# Binder edits against a Pyramidobacter nuclease

The target was a nuclease from Pyramidobacter.

Target sequence: MAYFKIKGQSASAGYATGEYGGPRTDIIEAVDRDGALEAAVRSGFYRKGLTAELCRGKWACYAKEGGKLAKVCEVYANNGTEARLAALKFHGYKFVEEVRRISA

Starting binder sequence: DLLKALRESKSPEDFLKNLFIEAVEYYAEDLGDDEEAIESLFLKFMDIYRKYYEEVKSINSDEEIVKLAEEMLEDFKKAVQ

A model of the two together, with the target as the first chain:
């Protein structure tokens, strides 16, 4: 099993932009790239234009809790910004202050 | 229609969160694979989002929350100009 960054056109309304079908990404666990693409199709979150890229890293995400920096989750991603976004999207951590790569 | 999005959201905080995510993904598209530029965009947007996240906690009116969201979205737009 591996983790894949999925990117494609969203099936949802573009409330922030006024543009229907804007870009969307997800992190999906699958056996291979085709498996990740199939899962993205089945999710119903995407209209078209799907691509999948293997996630090359695991990231520890840190946020301030009570004024102290604490590890709040670990996510798979290809860079720190994708890790921050994944923490926000899948774990509810809005204000990840620091990320650290911990494996490939 | 932001009012519709707000009414479909679990909370005003979740409403703003989803707008922040959508905006990041939208504006980052034009930056391609430039990881430094995308990180700079995300952190800039996160600072903006943090301000509005704190403000929304004290607002009880859907109309005022939508107005606040419009201000946040305008700030994102200005930040990329």
């Amino acid at each position: 099993m591996a983790y894949f960054k999925i990117k494609g056109q969203s099936a949802s309304a573009g409330y922030a932009t006024g543009e229907y079908g804007g870009p969307r990404t997800d992190i999906i666990e699958a056996v291979d790239r085709d498996g990740a693409l199939e899962a993205a199709v089945r999710s119903g979150f995407y209209r078209k234009g799907l691509t999948a890229e293997l996630c090359r890293g695991k990231w520890a995400c840190y946020a301030k809790e009570g004024g102290k920096l604490a590890k709040v989750c670990e996510v798979y991603a290809n860079n720190g910004t994708e890790a921050r976004l994944a923490a926000l999207k899948f774990h509810g951590y809005k204000f990840v202050e620091e990320v650290r790569r911990i494996s490939a | 229609d932001l009012l519709k999005a707000l009414r479909e959201s679990k909370s005003p905080e979740d409403f703003l969160k989803n707008l922040f995510i959508e905006a990041v993904e939208y504006y980052a598209e034009d930056l391609g694979d430039d990881e430094e530029a995308i990180e700079s965009l995300f952190l800039k947007f996160m600072d903006i989002y943090r301000k509005y996240y704190e403000e929304v906690k004290s607002i009880n009116s859907d109309e005022e929350i939508v107005k606040l969201a419009e201000e946040m979205l305008e700030d994102f737009k200005k930040a990329v100009q």

All structures and binding outcomes were computed predictions, not measurements.

## Binder helices 2 and 3

Trial 1 changed Phe42 to Tyr in helix 3 of the starting binder, the first incumbent, and was predicted to be tolerated. Either ring lay against target Thr81, Arg84 and Leu85, suggesting that the added hydroxyl left the packing undisturbed. Binder Tyr49 gained a hydrogen bond to the target Lys94 backbone without evident benefit, and Phe42 was kept.

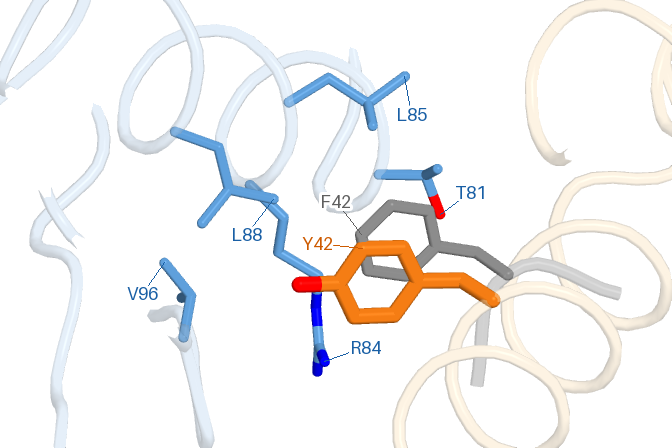
Binder Phe42 to Tyr near target Thr81, Arg84 and Leu85, with the old side chain gray, the new one orange and target residues blue. Only one of the repeated predictions is pictured each time, with dashes for its possible hydrogen bonds; the discussion ignores those that don't recur across predictions.

In trial 2, Glu22 to Ser in binder helix 2 was predicted to impair binding. Glutamate had rested against target Gly14, Tyr15 and Ala16 and hydrogen-bonded to the backbone of the latter two. Serine, probably too short to reach those partners, retained only contact with Tyr15. Binder Tyr26 also lost its hydrogen bond to target Glu19, and the edit was dropped.

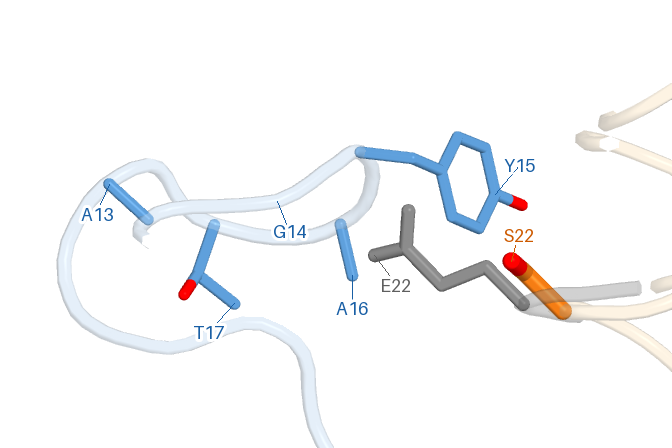
Binder Glu22 to Ser, with target Gly14, Tyr15 and Ala16.

Trial 3, Glu25 to Tyr in binder helix 2, scored far below the incumbent. Glutamate had contacted target Arg24, hydrogen-bonded to both the backbone and side chain of target Thr25, and formed a salt bridge with target Lys89. Tyrosine instead lay against target Thr25, Asp26 and Leu85. Neither this packing nor new contacts from binder Met46 and Tyr49 appeared to make up for the polar network, so Glu25 stayed.

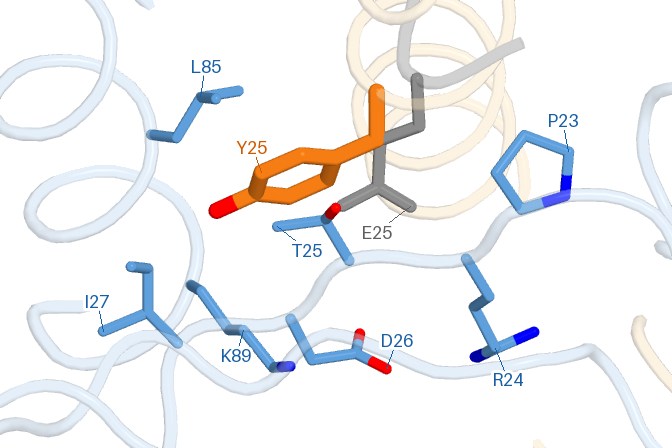
Binder Glu25 to Tyr, with target Arg24, Thr25, Asp26, Leu85 and Lys89.

Tyr49 to Phe in binder helix 3, the edit of trial 4, scored about level with the incumbent. Both rings leaned on target Phe95, which suggested that the hydroxyl was dispensable for this aromatic contact. The edit was not carried forward.

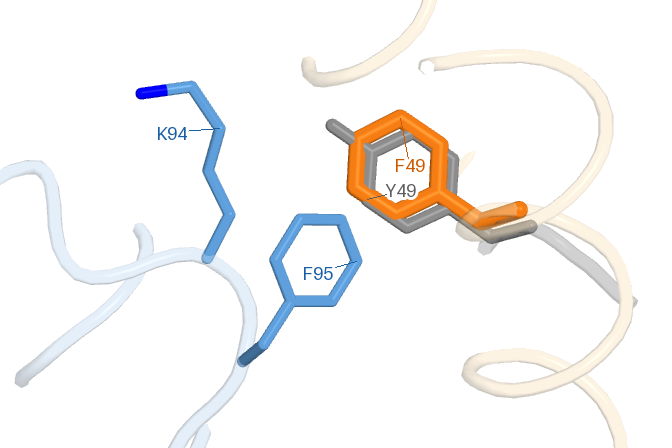
Binder Tyr49 to Phe, beside target Lys94 and Phe95.

## The middle of binder helix 2

Trial 5 changed binder Glu25 to Lys and was predicted to destabilize the complex severely. The model gave no reliable placement, so new contacts could not be assigned. Charge reversal was a plausible cause, since lysine cannot accept hydrogen bonds as a carboxylate does and would repel target Lys89. The edit was discarded.

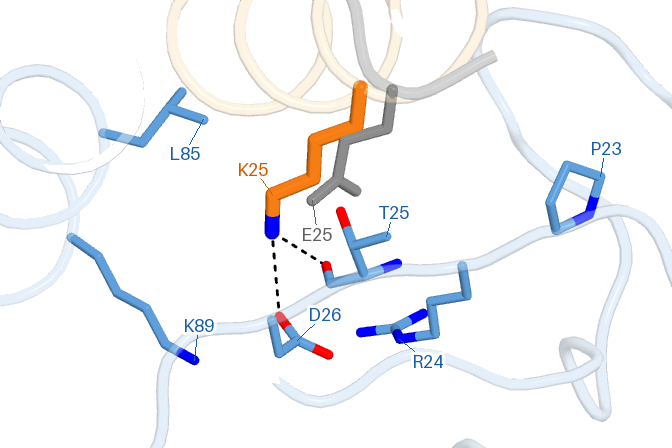
Binder Glu25 to Lys, with target Arg24, Thr25 and Lys89.

In trial 6, binder Glu25 to Thr was predicted to diminish binding. The new side chain only grazed target Thr25, and the hydrogen bonds and the salt bridge to target Lys89 disappeared. Threonine, although polar, apparently lacked the reach and charge suited to this site, and the incumbent stood.

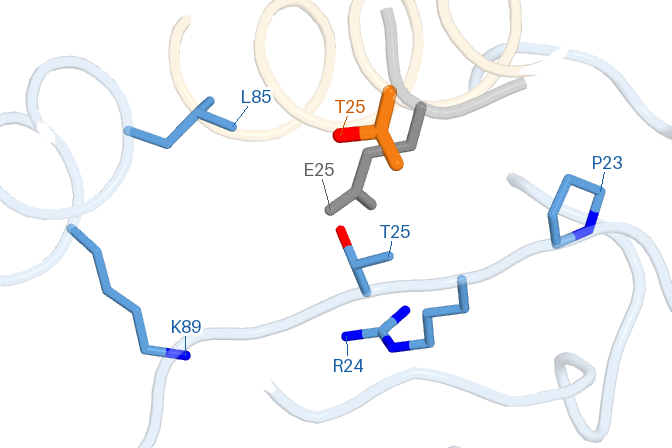
Binder Glu25 to Thr, near target Arg24, Thr25 and Lys89.

Trial 7, binder Ile21 to Phe, was predicted to be highly damaging. Isoleucine had nestled against Leu88 and Lys89 on a target helix, whereas the variant could not be positioned with confidence. The larger, rigid ring may not have fitted, although no contacts were available to confirm this. Ile21 was retained.

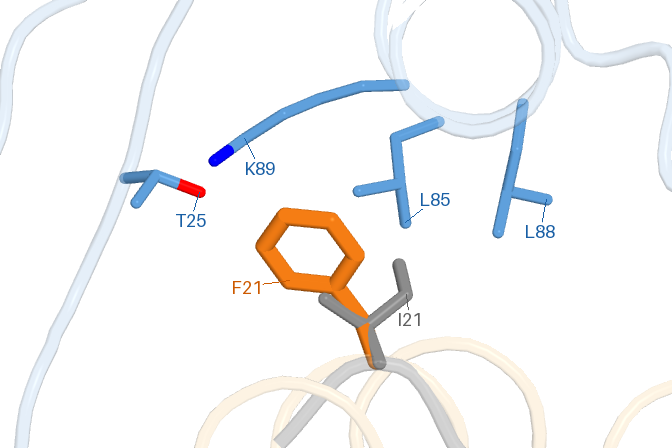
Binder Ile21 to Phe, with target Leu85, Leu88 and Lys89.

## Around target Ala16, Arg84 and Lys89

Trial 8 changed Leu73 to Lys in binder helix 4 and was predicted to leave binding essentially unchanged. Lysine preserved the contact with target Ala16 and added a hydrogen bond to the target Tyr15 backbone. The cost of ordering and partly desolvating a flexible, charged side chain may have offset that bond. Leu73 remained.

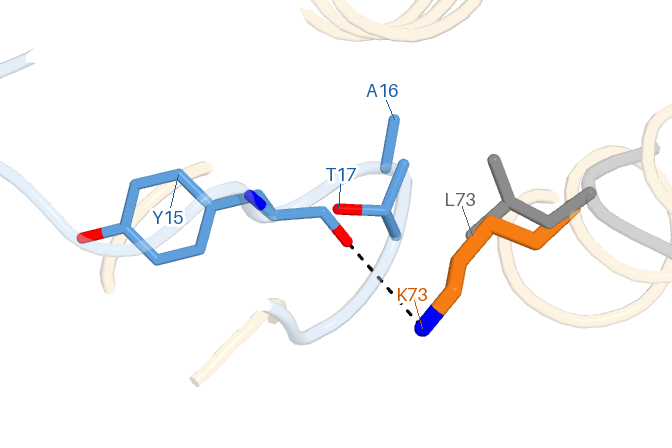
Binder Leu73 to Lys, beside target Tyr15, Ala16 and Thr17.

In trial 9, Leu43 to Ala in binder helix 3 was predicted to be tolerated. Leucine had only brushed target Arg84, and alanine made no persistent contact with the target. Shortening the side chain therefore seemed to remove little, but it offered no gain and was not adopted.

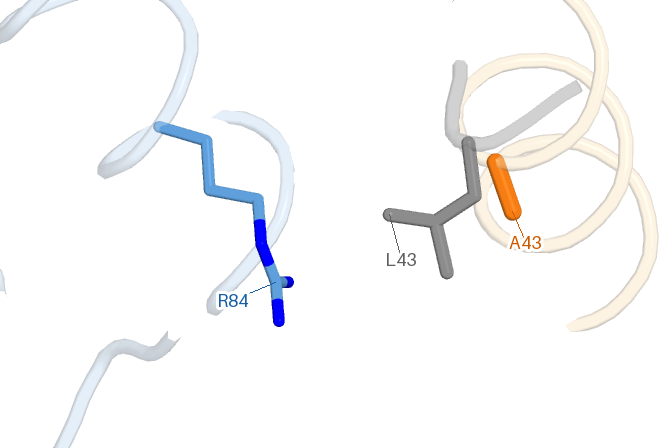
Binder Leu43 to Ala, with target Arg84.

Binder Glu22 to His, in trial 10, scored below the incumbent. Histidine held no lasting target contact, giving up the backbone hydrogen bonds to Tyr15 and Ala16. Binder Leu2 also parted from target Tyr15, binder Leu19 from target Ala16, and binder Glu29 from its salt-bridge partner, target Lys7. Together with the serine result, this suggested that glutamate helped seat the surrounding interface, and it was kept.

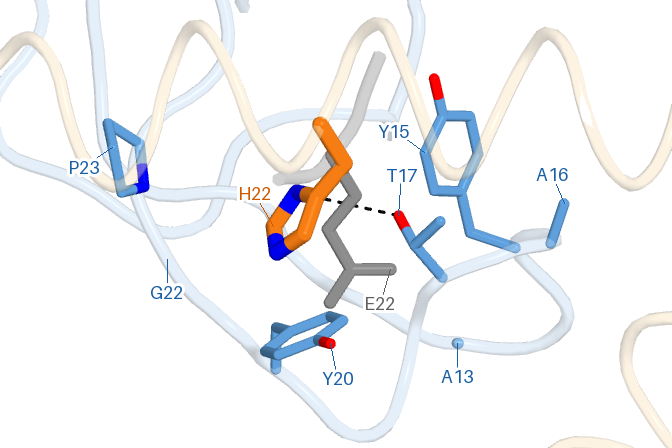
Binder Glu22 to His, near target Tyr15, Ala16 and Thr17.

Trial 11 changed binder Glu25 to Gln and was predicted to impair binding. Glutamine still hydrogen-bonded to the side chain of target Thr25 but lost the backbone bond and the salt bridge, while binder Ile21 lost contact with target Lys89. Because glutamine is close to glutamate in size, the result pointed to the charged carboxylate itself. The edit was set aside.

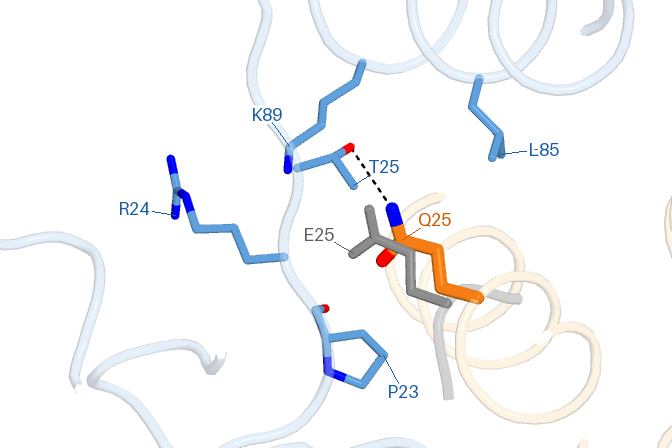
Binder Glu25 to Gln, with target Arg24, Thr25 and Lys89.

In trial 12, binder Ile21 to Leu was predicted to diminish binding sharply. Leucine touched target Leu88 but no longer Lys89. The salt bridges from binder Glu25 and Glu29 to target Lys89 and Lys7, respectively, were also lost, as was the contact between binder Met46 and target Phe95. These isomers differ in where they branch, so shape seemed to matter beyond hydrophobicity, consistent with the phenylalanine result. Ile21 stayed.

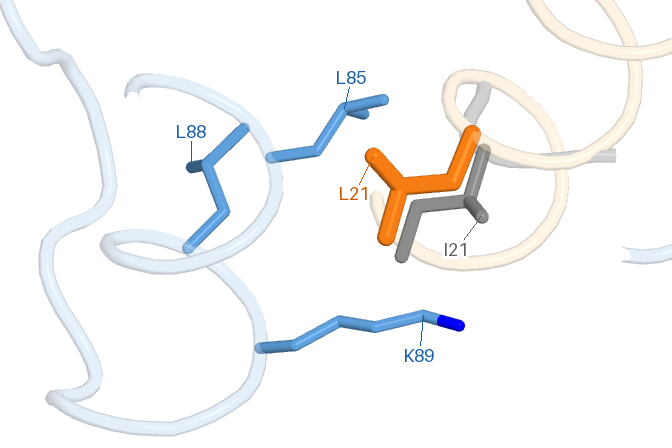
Binder Ile21 to Leu, beside target Leu85, Leu88 and Lys89.

## The target surface from Tyr15 to Glu19

Trial 13, Lys4 to Met in binder helix 1, scored on a par with the incumbent. Both side chains made only glancing contact with target Tyr15, so the position was probably too peripheral for a hydrophobic replacement to matter. The lysine was retained.

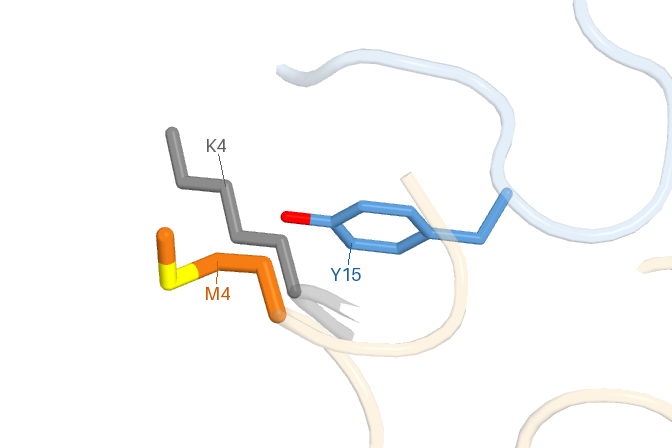
Binder Lys4 to Met, with target Tyr15.

Trial 14 changed Tyr26 to Arg in binder helix 2 and was predicted to be neutral. Tyrosine had lain against target Thr17 and Glu19, hydrogen-bonding to the latter. Arginine kept both neighbors, reached target Pro23 and formed a salt bridge with Glu19. The two ways of engaging that acid appeared roughly equivalent, and the incumbent was unchanged.

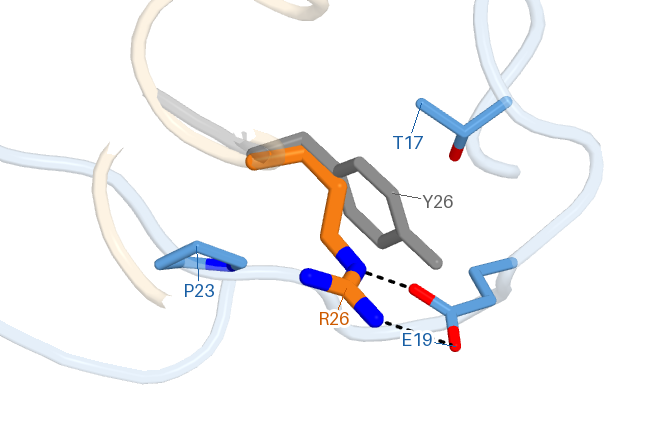
Binder Tyr26 to Arg, near target Thr17, Glu19 and Pro23.

## The target's Leu85 helix and Phe95 loop

In trial 15, Met46 to Arg in binder helix 3 was predicted to improve binding. Methionine had rested on target Phe95, whereas arginine hydrogen-bonded to the backbone of target Val96 and Glu97. Binder Lys17 and Tyr49 also gained bonds to the target backbone at Tyr93 and Lys94, respectively. A long side chain ending in hydrogen-bond donors suits exposed carbonyls, and the new bonds apparently outweighed the nearby positive charge of target Arg84. This variant became the incumbent.

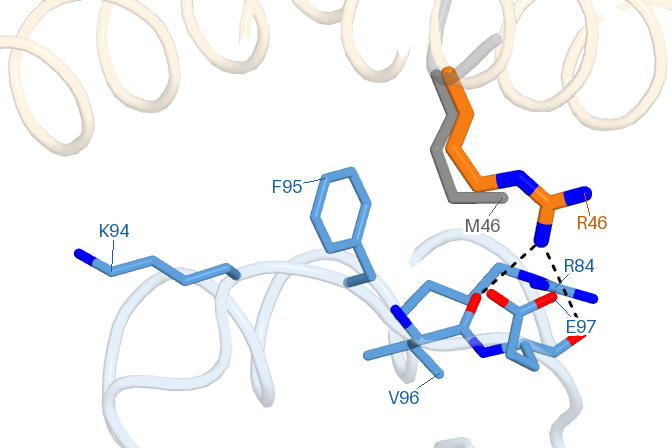
Binder Met46 to Arg, with target Arg84, Phe95, Val96 and Glu97.

Trial 16, Val24 to Phe in binder helix 2, was predicted to stabilize the complex relative to the Arg46 incumbent. Both side chains met target Leu85, but the larger ring may have covered it more fully. Binder Glu25 gained contact with target Leu85, and binder Leu43 with target Arg84. Meanwhile, binder Lys17 lost hydrogen bonds to the backbone of target Leu88 and Tyr93, and binder Ile38 eased away from target Thr81. These mixed changes did not establish a cause. Phe24 joined Arg46 in the new incumbent.

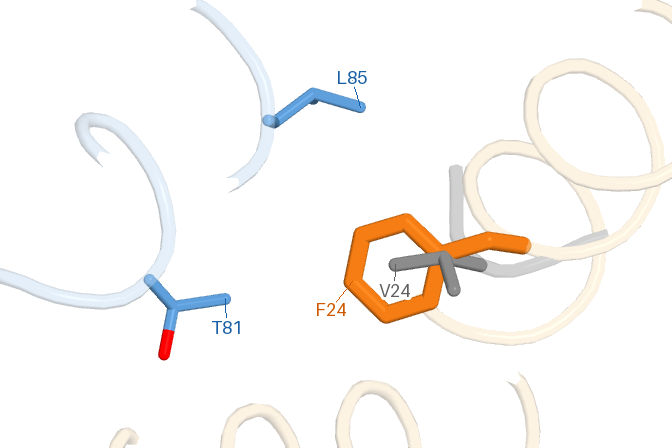
Binder Val24 to Phe, beside target Thr81 and Leu85.

Trial 17 changed Ile38 to Lys in binder helix 3 and scored about the same as that incumbent. Either residue merely skimmed target Thr81, suggesting an exposed edge that could accommodate a charge. A new hydrogen bond from binder Glu35 to target Asn79 brought no clear advantage, and the edit was not kept.

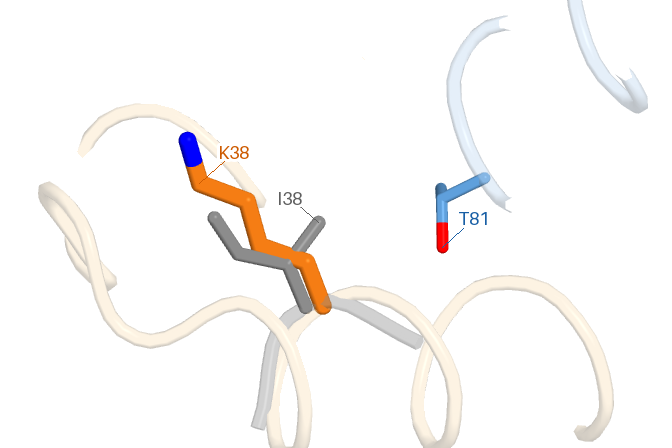
Binder Ile38 to Lys, with target Thr81.

## The whole interface

The best design carried two edits, Met46 to Arg and Val24 to Phe. It scored far above the starting binder, and its interface was predicted with confidence.

Final binder sequence: DLLKALRESKSPEDFLKNLFIEAFEYYAEDLGDDEEAIESLFLKFRDIYRKYYEEVKSINSDEEIVKLAEEMLEDFKKAVQ

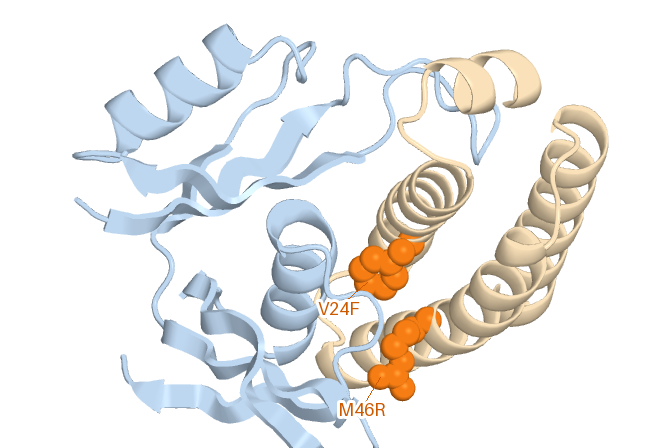
The final complex, with the target pale blue, the binder pale orange and the side chains from Val24 to Phe and Met46 to Arg as orange spheres.

The predictions favored three anchors on binder helix 2: Ile21 fitted against target Leu88 and Lys89, Glu22 bonded to the backbone of target Tyr15 and Ala16, and Glu25 linked target Thr25 and Lys89. Every replacement tried at these positions was predicted to impair binding, even the conservative Ile21 to Leu and Glu25 to Gln.

Around these anchors, the models preferred a large aromatic side chain at binder position 24, against target Leu85, and a long hydrogen-bond donor at position 46, where the final arginine contacted target Phe95 and bonded to the Val96 backbone. Either Phe or Tyr served at binder positions 42 and 49, and either Tyr or Arg at 26. The edits at binder positions 4, 38, 43 and 73 made little difference, and an added hydrogen bond did not always bring a gain. Above all, the predictions argued against reshaping or enlarging binder Ile21, giving up the carboxylate at binder position 22 or 25, and placing a positive charge at 25, opposite target Lys89.